# Shaping a minibinder against YoeB, swap by swap

The starting design is an 86-residue helical minibinder, modelled with its fourth and fifth helices lying against the bacterial endoribonuclease YoeB. Every structure and outcome here is computed, and none has been measured.

Target sequence: MGYKLKFSKYALKDAKRLEECGLDKKAKEILKILKENPYQNPPPYEKLKGNLRGKLSRRINIQHRIIYEVLDEEKIVKIYRMWTHYK

Starting binder: MAERAIRELRRIERALNAAGGDRRRLRRVRLAILNVYRTEPAFRAIKARGNVHYEFLVAGAESENNEPGVLRTLIESGIDVLRRNQ

The predicted pose of the binder on its target:
Amino acid sequence: MGYKLKFSKYALKDAKRLEECGLDKKAKEILKILKENPYQNPPPYEKLKGNLRGKLSRRINIQHRIIYEVLDEEKIVKIYRMWTHYK
Amino acid sequence: MAERAIRELRRIERALNAAGGDRRRLRRVRLAILNVYRTEPAFRAIKARGNVHYEFLVAGAESENNEPGVLRTLIESGIDVLRRNQ
């Protein structure tokens, strides 16, 4: 009962920036939640709208978030970004 | 010593450049990257220090995403991690 993570190239690049800002360990904690249950609440997640419809968001802090999509049948979580608010 | 690991990643990058859209070659490139992450002494030292960026790279290479842009990012980020942790 687990999910595999699949990273975009942008999310992989975001990992460097998170390390530089000291947010990498908090991001890791969120990714562990996503591997177990991407719908876990608490902590809360948001359903995104507009161009990001179908994607979910979890906060790393007040300014940074992880943007992802859940492919439930495949048991895959696609990680799109791990940084500031991007459309 | 990071130099050997960097040379191995550069060799894999040349294979990536030659792979085009060939799905089997791209998969072999990803697995080669993962092997370098797991076996090279320089990466093992970084792992032993609990480096989270390294953990993200391993997770990325373990995912079955064989897109050329992802593979190039794994190579470039791997070299960056090696250089930053010498």

On binder helix 4, Phe56 sits among the target's Ala15, Ala27, Lys28, Leu31 and Met82. The binder's Glu55 forms a salt bridge with target Lys28, while its Asn51 and His53 hydrogen-bond to target Glu19. On helix 5, Thr73 and Leu74 cover target Leu12, Asp80 pairs with target Lys16, and Arg84 pairs with target Glu19.

Every swap is made in the binder. Each variant is built from, and compared with, the best design so far, called the reference.

## 1. Asn65Asp

Problem: Is Asn65Asp predicted to help, hurt or make no difference?

Solution: It helps, and is carried forward. This loop position touches target Lys6 both before and after the swap, and a negative charge plausibly suits that lysine better than a neutral amide. Elsewhere, binder Arg84 gains a salt bridge with target Glu20.

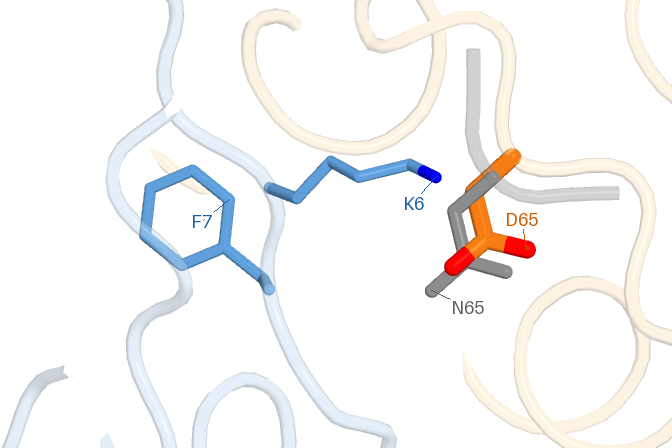
Asn65Asp beside target Lys6 and Phe7, with the old side chain gray, the new one orange and target residues blue. Dashes in these pictures mark polar contacts in a single prediction; only those that persist from model to model count as bonds in the text.

## 2. Gly60Val

Problem: How does Gly60Val alter the modelled interaction?

Solution: The interaction is greatly diminished. Gly60, on helix 4, only grazes target Phe7 and Leu12, and with valine the binder has no reliable placement. The branched side chain may be too bulky for the gap.

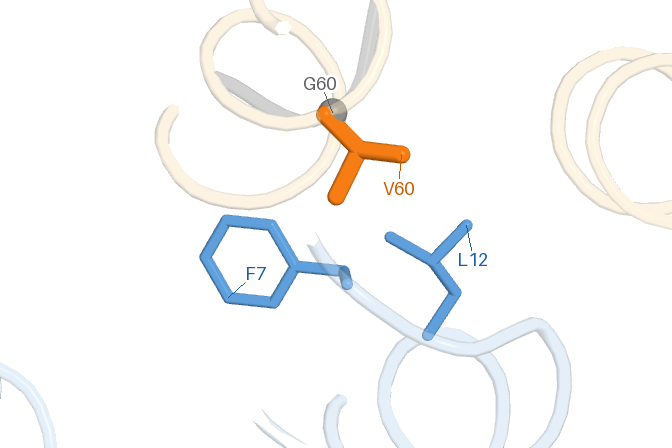
Gly60Val near target Phe7 and Leu12, with the variant laid onto the earlier design's pose.

## 3. Glu55Asn/Ser63Glu

Problem: Does Glu55Asn/Ser63Glu give a stronger predicted binder, a weaker one, or no change?

Solution: A much weaker one, with no dependable pose. Both positions lie on helix 4. Asparagine cannot keep Glu55's salt bridge to target Lys28, and glutamate lengthens the side chain resting against target Lys6. Either could be responsible.

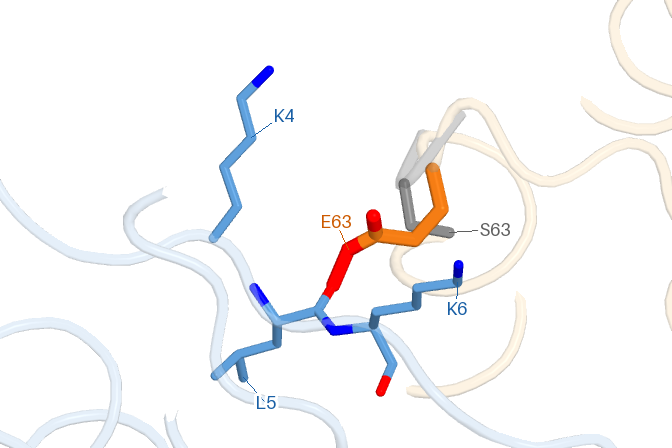
Ser63Glu beside target Lys4, Leu5 and Lys6.

## 4. Asn51Lys

Problem: Is predicted binding gained or reduced with Asn51Lys?

Solution: Sharply reduced. Asn51 hydrogen-bonds to target Glu19 from a loop, whereas lysine hardly reaches it. Binder His53 loses its original bond to Glu19, which now meets the backbone of binder residues 52 and 53, and binder Phe56 slips off target Ala27. An opposite charge seems a poor substitute for a well-placed hydrogen bond.

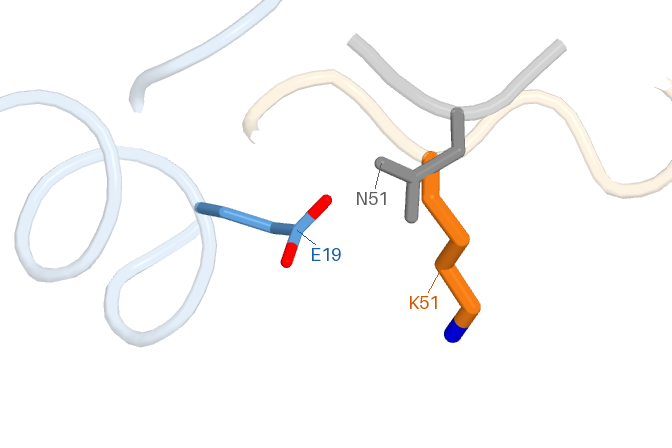
Asn51Lys beside target Glu19.

## 5. Gly60Ala

Problem: Should we expect Gly60Ala to help, hurt or be neutral?

Solution: It is predicted to help, and joins the reference. Alanine settles against target Phe7 and Leu12, which glycine only brushed. The gain comes even though binder Ala59 leaves Phe7 and binder Arg84 loses its bridge to target Glu20. Given the valine result, the gap appears to hold a methyl group and little more. Alanine also favors a helix.

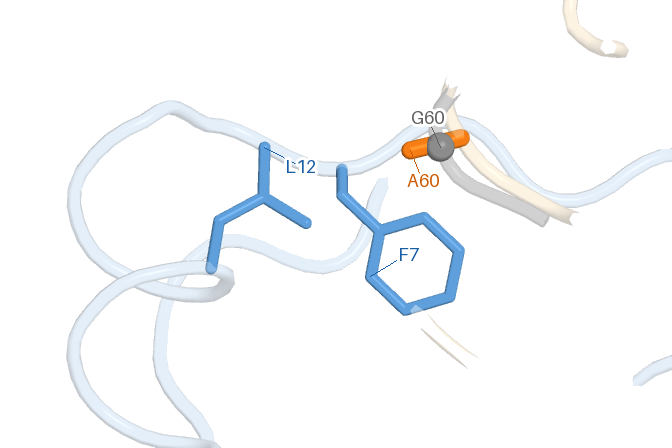
Gly60Ala beside target Phe7 and Leu12.

## 6. Phe56Met/Ser63Leu

Problem: What does Phe56Met/Ser63Leu do to the computed interaction?

Solution: It diminishes it greatly. Methionine keeps target Leu31 and Met82 and reaches Phe7, but gives up the ring's contacts with Ala15, Ala27 and Lys28. Leu63 lies against target Lys4 and Lys6, where serine made only slight contact with the strand. Binder His53 also loses its bond to target Glu19. A poorly filled pocket at position 56 is a likely cause, though the swaps are not separated.

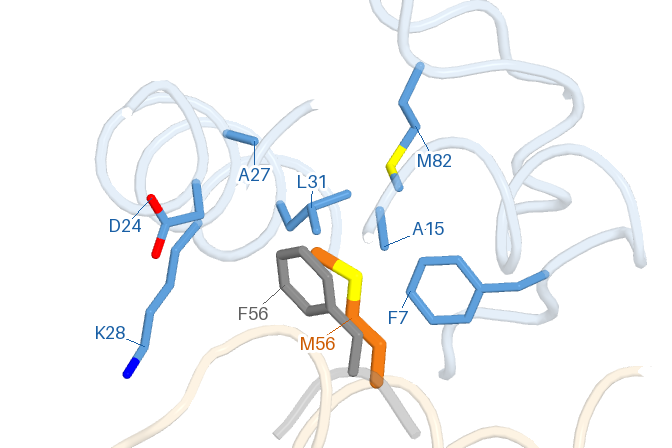
Phe56Met among target Phe7, Ala15, Ala27, Lys28, Leu31 and Met82.

## 7. Arg23Pro

Problem: Where does Arg23Pro belong: stronger predicted binding, weaker, or no change?

Solution: Essentially no change, so the reference stands. Position 23, on helix 2, makes no lasting contact with the target as either residue. Binder His53 again loses its hydrogen bond to target Glu19, which suggests that this loss alone does not explain the earlier setbacks.

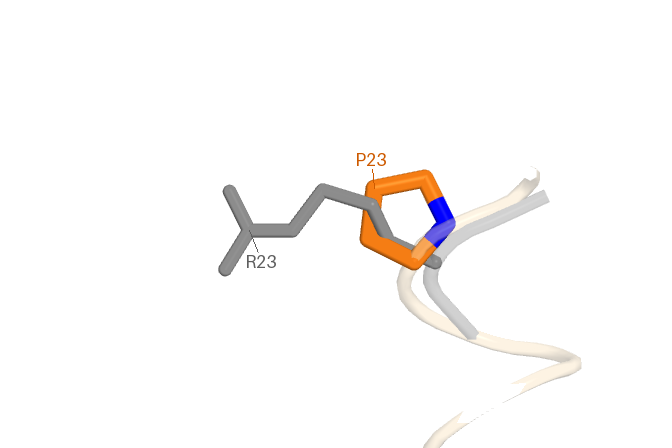
Arg23Pro, with no target residue close enough to be drawn.

## 8. Glu13Leu/His53Arg

Problem: Does Glu13Leu/His53Arg gain or lose predicted binding?

Solution: It gains, and both swaps are kept. Binder position 13, on helix 1, stays clear of the target. On helix 4, His53 touched target Ala15 and Lys16 and hydrogen-bonded to Glu19, while arginine lies along Lys16 and Glu19. Binder Arg84 now sits near the like-charged Lys16. Arginine may suit the acidic Glu19, or leucine may steady the binder's fold, but neither can be credited alone.

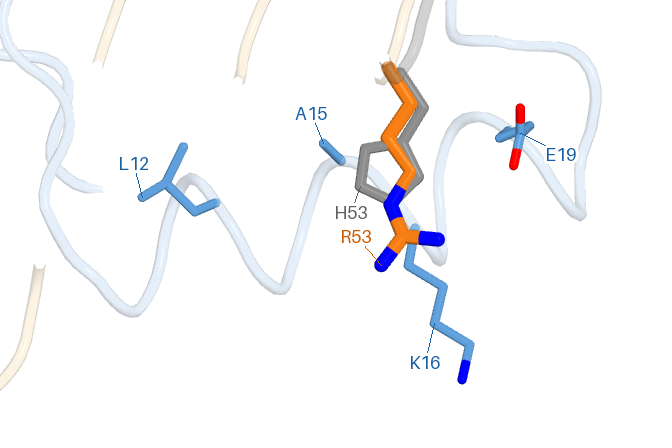
His53Arg beside target Leu12, Ala15, Lys16 and Glu19.

## 9. Glu55Pro

Problem: How does Glu55Pro rate in the prediction: helpful, harmful or neutral?

Solution: Very harmful, leaving no trustworthy pose. Proline removes the charge that pairs with target Lys28. It also lacks a backbone hydrogen to donate and may distort helix 4 right beside binder Phe56, so charge need not be the whole explanation.

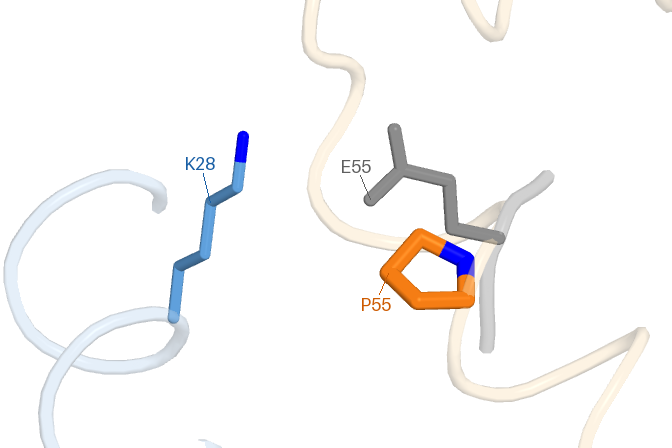
Glu55Pro beside target Lys28.

## 10. Ser63Thr

Problem: How does Ser63Thr affect the predicted interaction?

Solution: It leaves it about the same, and serine stays. Threonine keeps the contact with target Lys6, touches Leu5 and hydrogen-bonds to the Leu5 backbone. Binder Asp65 regains contact with Lys6, but binder Ala60 comes away from target Leu12. These shifts may cancel out.

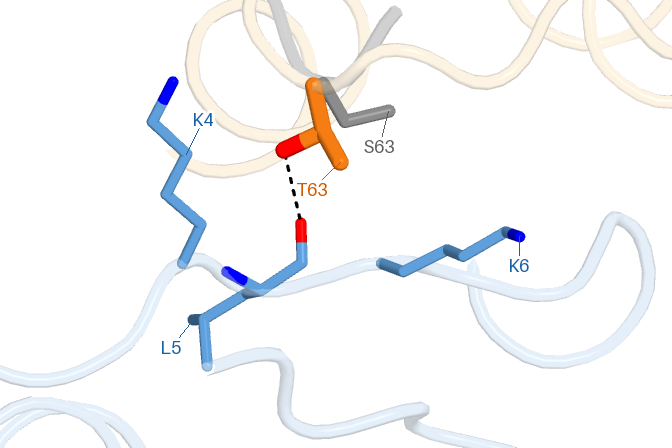
Ser63Thr beside target Lys4, Leu5 and Lys6.

## 11. Arg53Met/Arg84Tyr

Problem: Is Arg53Met/Arg84Tyr expected to bind more strongly, more weakly or just as before?

Solution: Far more weakly, and the model finds no convincing placement. Methionine removes the positive charge lying against target Glu19. Tyrosine, on helix 5, removes the like charge near target Lys16 but introduces a bulky ring. Any relief from repulsion appears to be outweighed, though we cannot tell by which swap.

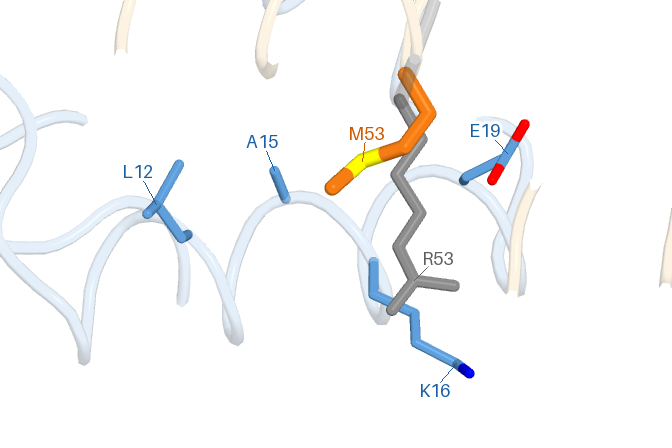
Arg53Met near target Leu12, Ala15, Lys16 and Glu19.

## 12. Phe56Leu/Ser63Asp

Problem: With Phe56Leu/Ser63Asp, does modelled binding rise or fall?

Solution: It falls steeply. Leucine touches target Phe7 and Leu31 but lets go of Ala15, Ala27, Lys28 and Met82, and binder Ala60 loses Phe7. Aspartate meets target Lys6, as serine did. Both replacements for Phe56 cover less of the pocket, which points to a need for the ring, although each comes with a swap at position 63.

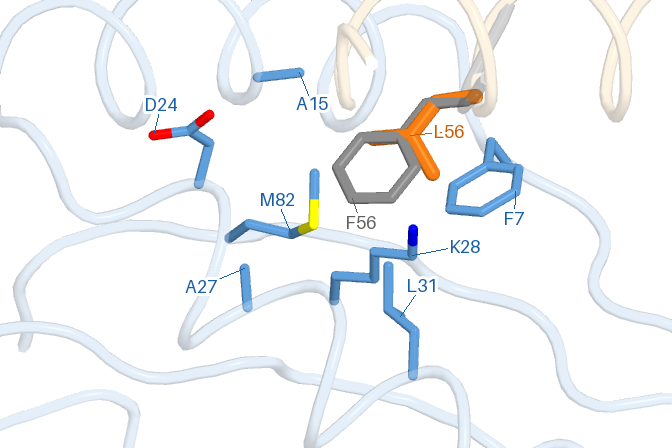
Phe56Leu among target Phe7, Ala15, Ala27, Lys28, Leu31 and Met82.

## 13. Arg53Met/Asp80Leu

Problem: Does the model see Arg53Met/Asp80Leu as helping, hurting or neutral?

Solution: It hurts badly, and no reliable pose emerges. Arg53 lay along target Lys16 and Glu19, and Asp80 formed a salt bridge with Lys16 from helix 5. Two nonpolar side chains probably leave this charged patch short of partners. Arg53Met has now appeared in two such variants, which casts suspicion on it without isolating it.

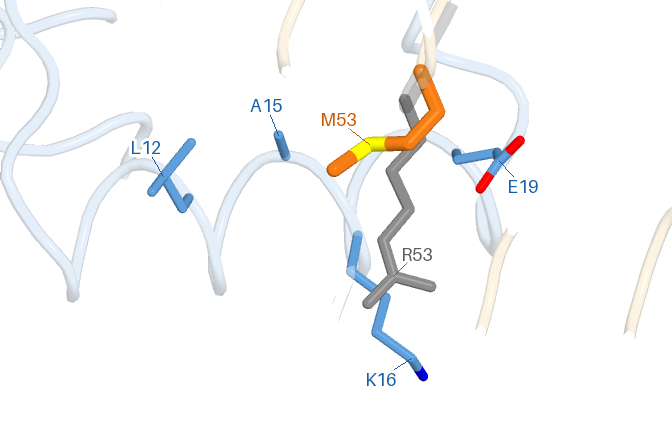
Arg53Met near target Leu12, Ala15, Lys16 and Glu19.

## 14. Leu74Tyr/Asp80Trp

Problem: What becomes of the predicted interaction with Leu74Tyr/Asp80Trp?

Solution: It is greatly diminished, with no credible arrangement of the pair. Tyrosine replaces the leucine resting on target Leu12, and tryptophan removes the salt bridge to target Lys16. Crowding along helix 5, the lost charge, or both could be the cause.

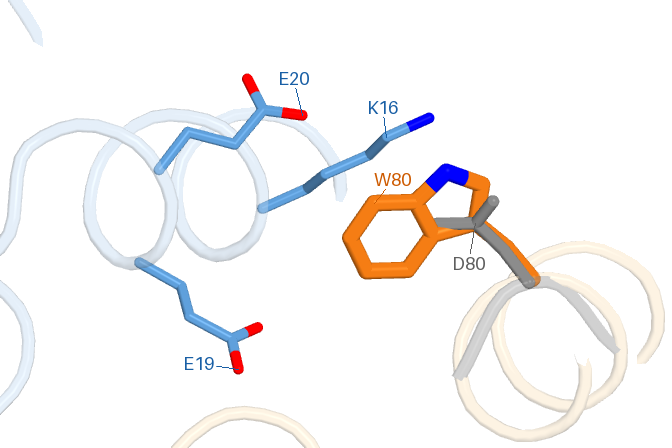
Asp80Trp near target Lys16, Glu19 and Glu20.

## 15. Thr73Gln

Problem: Does Thr73Gln make the modelled binder stronger, weaker or no different?

Solution: No real difference, so threonine remains. On helix 5, both residues lie against target Lys9, Leu12 and Lys13. The flexible lysines can probably accommodate either polar side chain.

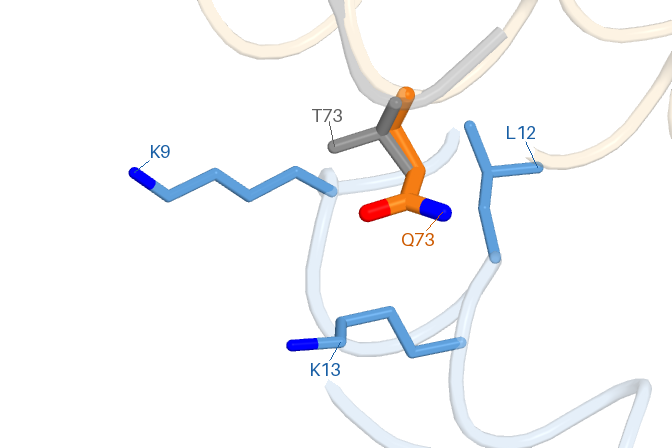
Thr73Gln beside target Lys9, Leu12 and Lys13.

## 16. Glu55Trp/Arg84Asp

Problem: Is computed binding gained or reduced by Glu55Trp/Arg84Asp?

Solution: Reduced, so neither swap is kept. Tryptophan trades the salt bridge to target Lys28 for contact with Leu5, Lys28, Leu31, Lys32 and Lys35. Asp84 turns a like-charge encounter with target Lys16 into a salt bridge. Binder Arg53 now bridges to target Glu19, though it also nears the positive Lys16.

Meanwhile, binder Asn51 loses its bond to Glu19, and binder Phe56 and Ala60 lose target Ala27 and Leu12, respectively. The new contacts may come at the expense of the central fit.

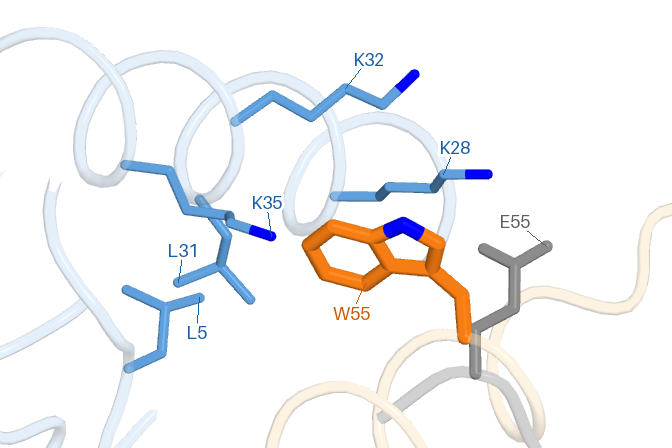
Glu55Trp beside target Leu5, Lys28, Leu31, Lys32 and Lys35.

## 17. Leu74Phe

Problem: Is the predicted effect of Leu74Phe helpful, harmful or neutral?

Solution: Very harmful, and leucine stays. Phenylalanine still touches target Leu12, and binder Asp65 picks up target Lys6. However, binder Thr73 loses target Lys13 and binder Phe56 loses target Ala27. The larger ring may wedge the surfaces apart, which would also fit the tyrosine variant.

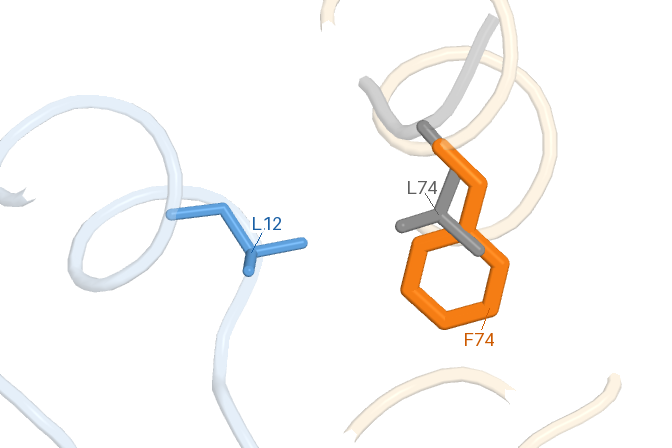
Leu74Phe beside target Leu12.

## The final design

The best design is the reference established by variant 8, carrying Glu13Leu/His53Arg/Gly60Ala/Asn65Asp. It is predicted to bind far better than the start, and its interface is modelled with confidence.

Final binder: MAERAIRELRRILRALNAAGGDRRRLRRVRLAILNVYRTEPAFRAIKARGNVRYEFLVAAAESEDNEPGVLRTLIESGIDVLRRNQ

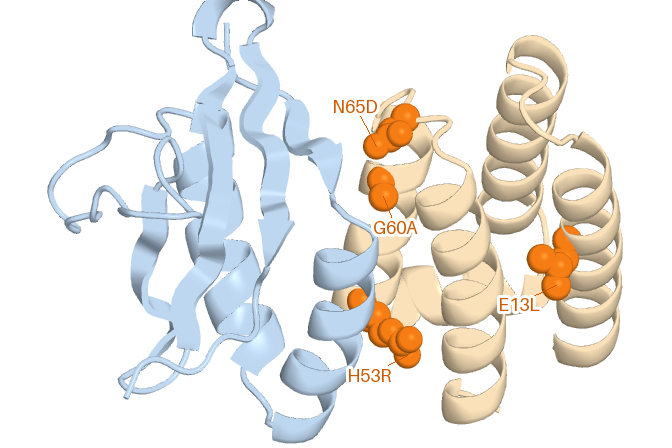
The final complex, with the target pale blue, the binder pale orange and the side chains that differ from the start as orange spheres.

## What YoeB wants from a binder

The predictions favor a closely fitted nonpolar center. Binder Phe56 fills the pocket around target Ala15, Ala27, Leu31 and Met82, Ala60 supplies a methyl group for target Phe7 and Leu12, and Leu74 covers Leu12.

Around that center, they favor matched polar partners: binder Glu55 for target Lys28, Asp80 for target Lys16, and Asn51 and Arg53 for target Glu19. Aspartate is preferred to asparagine at binder position 65, near target Lys6, although that contact comes and goes. Position 63 accepts serine or threonine, and position 73 threonine or glutamine. The support for Phe56, Arg53 and Asp80 is less direct, because they change only in paired swaps.

The predictions argue against valine at binder position 60, an aromatic ring at 74, proline at 55 and lysine at 51. More tentatively, they discourage replacing the ring at 56 or removing the charges at 53, 55 and 80. Extra contacts at the edge are not favored when they come with a looser fit at the center.